Engineer: The target is a bacterial metal-binding protein.

Target sequence: MRIPFVEIPPEGIRCDISDVSWFPAHEVDRIGPLKATVFLQRKAARVLVSGSISVTFLFDCDRCLGRFELPSSLDFKLDVEFADPTSLAREHTCSHSEMDTMFVAEPVIDVHGILRQQVLLSVPEKKLCAEECRGLCMRCGADLNQGPCGCDRQEKITPFSVLKDLAKG

Starting binder: SIPMIEMLQEVNARMQADLQARLDDVIAQAEELERQGKEESPEYQELRRQIAFLALQMLFVAEVVMTLIEREIERMNQ

This is the structural model for those sequences.
């Protein structure tokens, strides 16, 4: 879905995105409905892009490796600027501190590309199923959120057992 | 033209320096919140988002300028 700057009026246009094929399914999993709305407004040589995305992510927890759902509502505002060589030579970049600026090589809004980018930027660095997730036992791999494991097994790896193996070598 | 390519390279250097300075500032603010143990605060999460976005914009600006340089080189070879 590519919209030239010249087709975007100063009063703006609203796009309700029913197509879900733009979602970055190779990078992140989702479940259930995906909804997106975008508002495009031409501001001289720039386009203001604002939108919202409603999605439920599917992640593997970084501590216990359990699969969990994360319902998410993403809101964004971008000031998209066409990098025209004449304009670049004359202009100093002074954007508002509260608004992200995106540069493009063609005066065209790639709506699906922007939506895909916003989803990827929202993916948390740590993916935890709960704040208090206990994770896996380092010895047996048991999920400690399901209760204590039985890591009082008869034989444990100790400094003595390692030293014994090296002495026989 | 060669003067056009040189101008595009200078613009890229200026924009990269600008973005890098903003990125360094946001990183410093995020590091201060880490020292305070505020990694779960909304302020910290917003700084992390800004870091990711600024880093991405540095890549996009380089790609945009490179595209313009490549087009100019092709124009010169015709």

Analyst: Every structure and binding outcome here is a computed prediction, with nothing measured in an assay.

Engineer: Does swapping R to A at position 49 strengthen the binder's hold on the target?

Analyst: No, predicted binding gets weaker. This trims a long, positive side chain in the binder's second helix to a methyl group. Neither version settles reliably on the target, so contacts can't explain the loss. The starting design remains the baseline, our best so far.

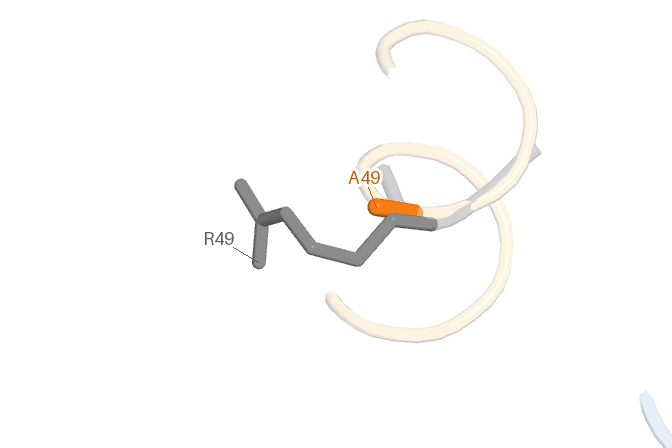
R to A at position 49, with the old binder overlaid on the new pose, old side chain gray, new one orange, and no target residue (blue in close-ups) near enough to draw. Only one of the repeated predictions is pictured each time, with dashes for its possible hydrogen bonds; the text counts only contacts that most of the models share.

Engineer: Weaker or stronger: F to M at position 53, with L to V at 68?

Analyst: Weaker, by prediction. The second helix loses an aromatic ring and gains a shorter, branched side chain. Placement stays uncertain, and neither swap can be blamed alone.

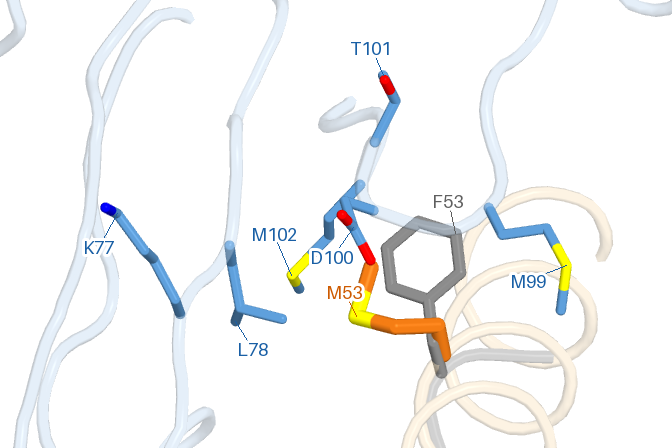
F to M at position 53, overlaid on the new pose, with target L78, D100 and M102.

Engineer: Suppose we introduce A to E at position 52 and R to F at 71. What happens?

Analyst: Predicted binding decreases. The second helix gains a negative charge and loses a positive one, but there is no dependable pose to show which matters.

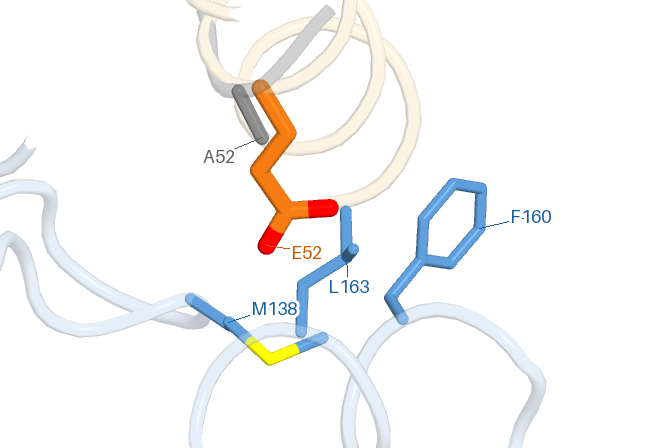
A to E at position 52, overlaid on the new pose, with target M138, F160 and L163.

Engineer: Does M to R at position 7, with L to E at 56, tighten binding?

Analyst: No, it is predicted to loosen. Each helix trades a hydrophobic residue for a charged one, which could be costly if buried. With docking unresolved, that is only a guess.

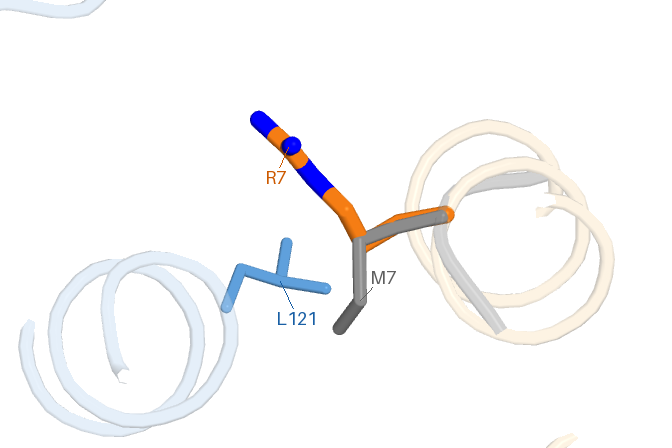
M to R at position 7, overlaid on the new pose, with target L121.

Engineer: Weaker or stronger with V to I at position 11?

Analyst: Neither, in the prediction. This adds one carbon to a branched side chain in the first helix, and the binder still finds no definite seat.

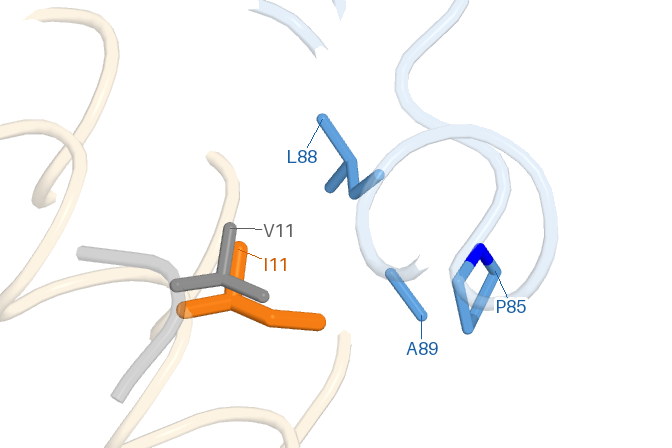
V to I at position 11, with target P85, L88 and A89.

Engineer: What happens with L to Y at position 8 and Q to Y at 57?

Analyst: Computed binding decreases. Each helix takes on a bulky ring, but no trustworthy contacts emerge to explain the drop.

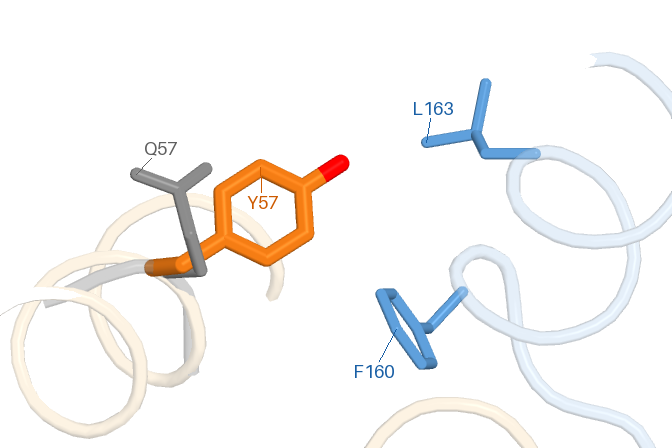
Q to Y at position 57, overlaid on the new pose, with target F160 and L163.

Engineer: Does M to A at position 15, with L to S at 56, strengthen the hold?

Analyst: No, the modelled hold weakens. Both swaps strip hydrophobic surface, one from each helix, which might matter for folding or docking. The pose is too uncertain to say, and the starting design is still the baseline.

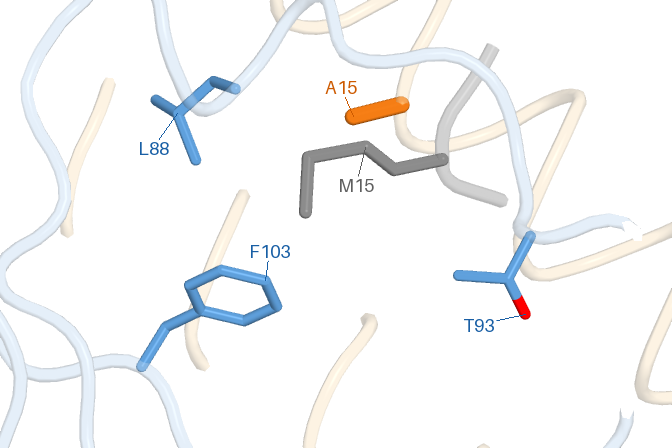
M to A at position 15, with target L88, T93 and F103.

Engineer: Weaker or stronger: P to E at position 3, with E to F at 40?

Analyst: Stronger, as predicted, and the binder now has a credible pose. Its F40, in the loop between helices, rests against target K126 and L128. A ring suits leucine and the hydrocarbon stem of lysine, so it may act as an anchor. Binder E3, in the first helix, makes no consistent target contact, though the swaps come together and their effects can't be separated. Both enter the baseline.

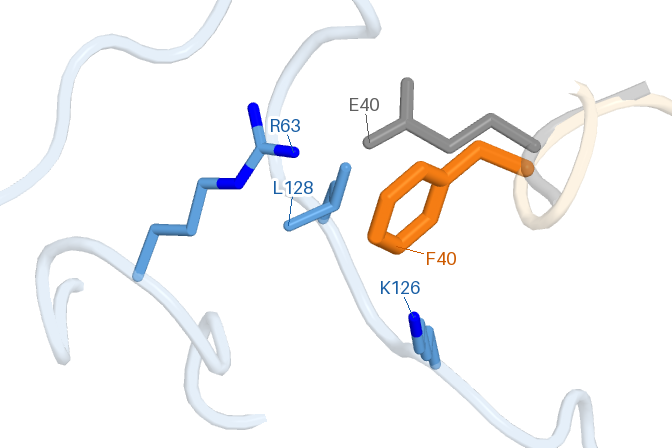
E to F at position 40, overlaid on the new pose, with target R63, K126 and L128.

Engineer: Next come M to Y at position 4 and R to T at 22. How does binding respond?

Analyst: Predicted binding decreases. In the baseline's first helix, M4 lies against target P85 and R22 grazes target H96. After the swaps, the pose becomes unreliable. A stiff ring may fit the proline less well than flexible methionine, or threonine may unsettle the helix. We keep neither.

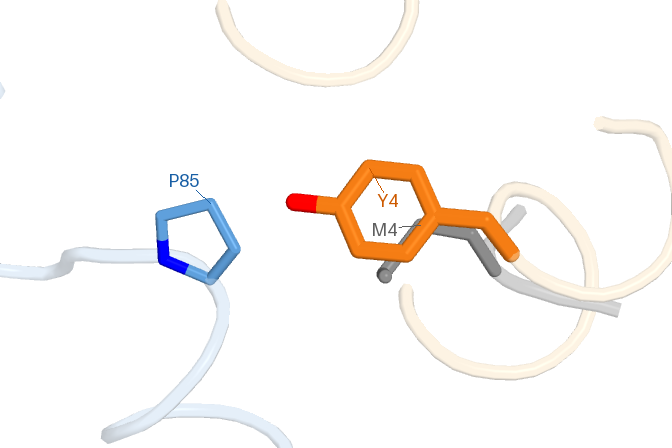
M to Y at position 4, with target P85.

Engineer: Does R to Q at position 14 strengthen binding?

Analyst: No, predicted binding stays roughly where it is. Either side chain only brushes target H92 from the first helix, so the charge seems dispensable. The baseline stands.

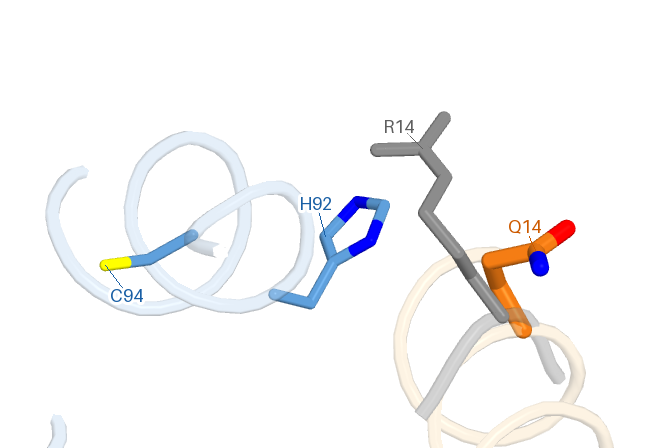
R to Q at position 14, with target H92 and C94.

Engineer: Weaker or stronger with D to E at position 18?

Analyst: Neither, as modelled. Binder D18, in the first helix, sits against target C94 and hydrogen-bonds to its backbone. The longer glutamate only skims H92, C94 and S95, suggesting that bond contributes little. D18 stays.

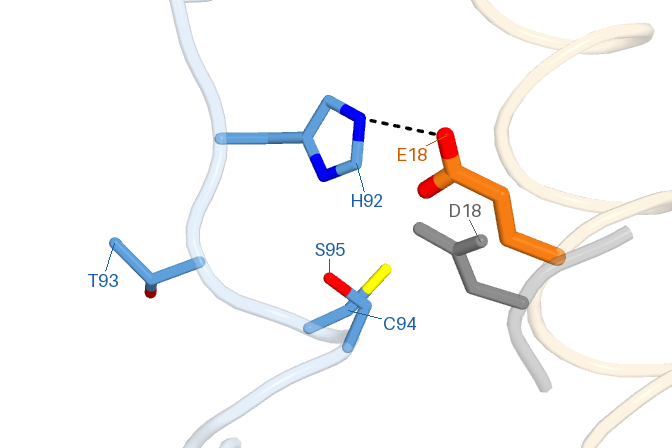
D to E at position 18, with target H92, T93, C94 and S95.

Engineer: What happens if we introduce Q to F at position 57?

Analyst: Predicted binding falls sharply. The baseline's Q57 nestles against target M102 from the second helix, while the variant has no reliable pose. Tyrosine here was also part of a losing pair, so this spot probably needs something slimmer than a ring, perhaps with glutamine's polar tip. Q57 stays.

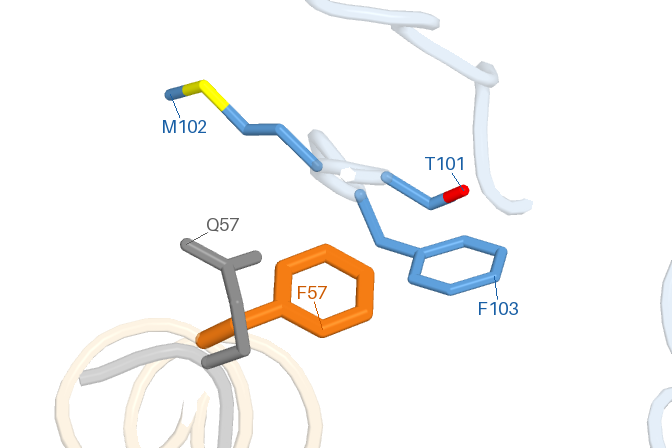
Q to F at position 57, the variant overlaid on the earlier pose, with target T101, M102 and F103.

Engineer: Does R to K at position 14 improve the hold?

Analyst: No, the computed hold is about the same. Lysine lies more closely against target H92 than arginine does, without benefit. Together with the glutamine result, that suggests a tolerant edge position. We keep R14.

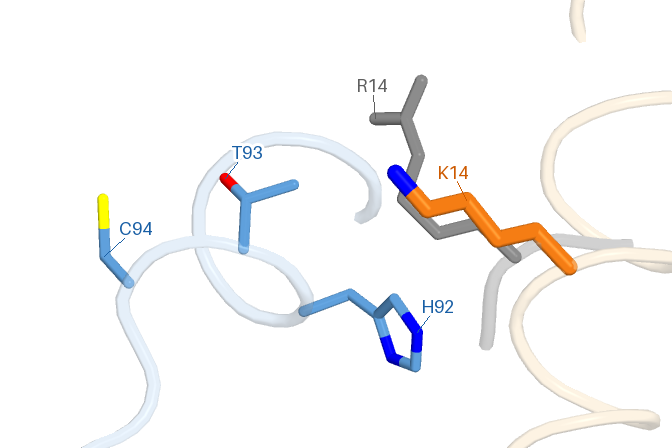
R to K at position 14, with target H92, T93 and C94.

Engineer: Weaker or stronger with T to V at position 67?

Analyst: Neither, by prediction. Replacing a hydroxyl with a methyl in the second helix turns a glancing touch on target A105 into packing, but apparently that small patch offers little. The baseline is unchanged.

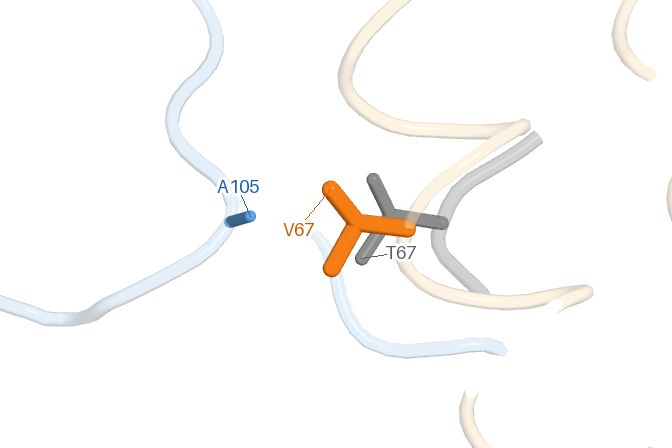
T to V at position 67, with target A105.

Engineer: And what does R to H at position 48 do?

Analyst: Predicted binding increases. Binder R48, in the second helix, forms a salt bridge with target E125, whereas histidine simply packs against it. Binder F60 also picks up target Q117. An exposed salt bridge can be worth little because water competes for both charges, and the shorter side chain may let the helix settle better. H48 joins the baseline.

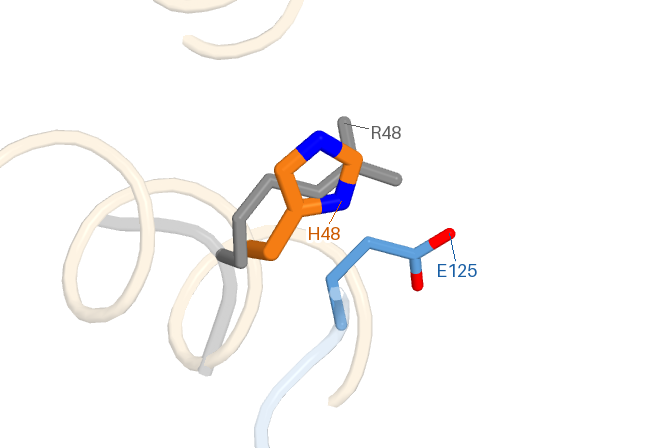
R to H at position 48, with target E125.

Engineer: Does A to K at position 52, with T to I at 67, strengthen binding?

Analyst: Yes, it strengthens predicted binding. Both sit in the second helix. Binder A52 hardly reaches target L121, but K52 packs along it and hydrogen-bonds to the backbone of L120, L121 and V123. A target helix ends there, and the free carbonyl oxygens at a helix end suit a positive amine. Glutamate, part of an earlier losing pair, couldn't supply those bonds. Position 67 packs against target A105 before and after in this comparison. Lysine looks the likelier contributor, but isn't tested alone. Both swaps carry forward.

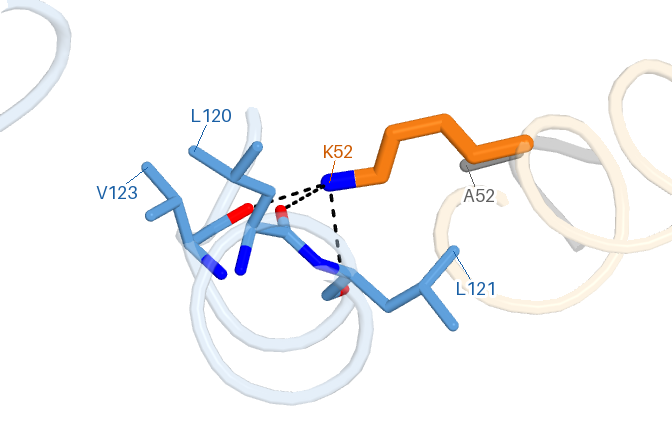
A to K at position 52, with target L120, L121 and V123.

Engineer: Weaker or stronger with F to N at position 60?

Analyst: Stronger, in the prediction. Binder F60, in the second helix, leans on target M102. Asparagine keeps that contact, adds packing with F103 and hydrogen-bonds to the F103 backbone. Elsewhere, binder F53 gains target M102 while binder V64 loses target A105. A small amide probably suits this strand because it can satisfy a backbone group that a phenyl ring can't. N60 enters the baseline.

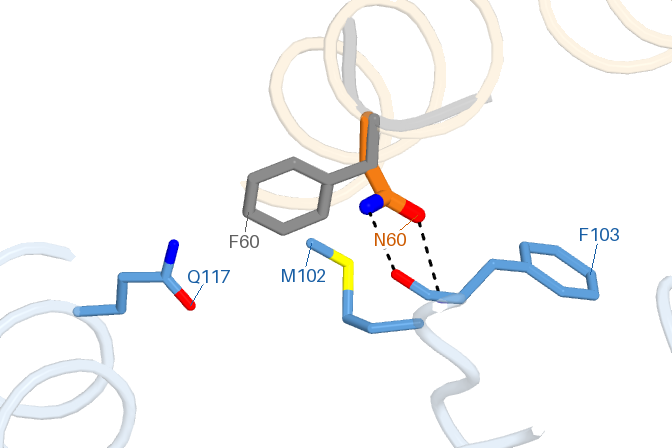
F to N at position 60, with target M102, F103 and Q117.

Engineer: Which design comes out best overall?

Analyst: That one, carrying E3, F40, H48, K52, N60 and I67. It is predicted to bind far better than the start, with a confidently modelled interface.

Final binder: SIEMIEMLQEVNARMQADLQARLDDVIAQAEELERQGKEFSPEYQELHRQIKFLALQMLNVAEVVMILIEREIERMNQ

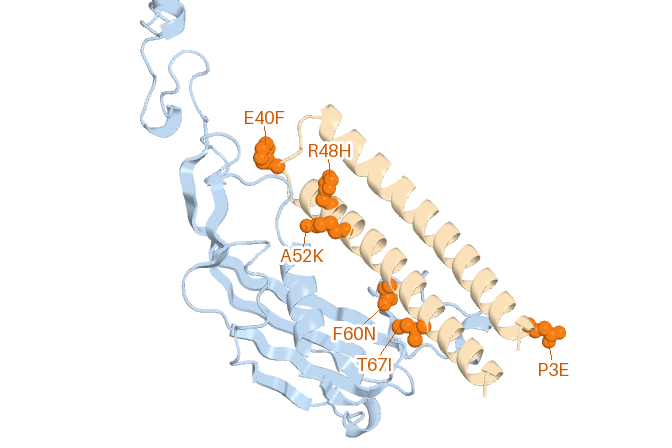
The final complex, with the target pale blue, the binder pale orange and side chains that differ from the start as orange spheres.

Engineer: So what does this target want from a binder?

Analyst: The predictions favor hydrophobic packing interspersed with hydrogen bonds to the target's backbone. The second helix carries much of the interface. Binder F53 covers target L78, M102 and L121, V61 and V64 meet target F103, and I67 meets target A105. Among them, binder Q57 and N60 offer amides to the backbone of target T101 and F103.

Long, positive side chains suit binder positions 49, 52 and 71. K52 caps the target helix around L121, while R49 and R71 form salt bridges with target D100 and E106. Nearby, a compact histidine at binder position 48 is favored over arginine against target E125, and an aromatic at 40 reaches target R63, K126 and L128.

The first helix supplies hydrophobic support, with binder M4, M7, L8 and V11 against target P85, L88 and A89, and binder M15 against target F103. Binder positions 14 and 18 tolerate the polar replacements tried.

The predictions argue against a ring at 57 and against alanine at 49. More tentatively, since those swaps came in pairs, avoid making the first helix's hydrophobic contacts charged, tiny or bulky, making L56 polar, or putting an acid at 52.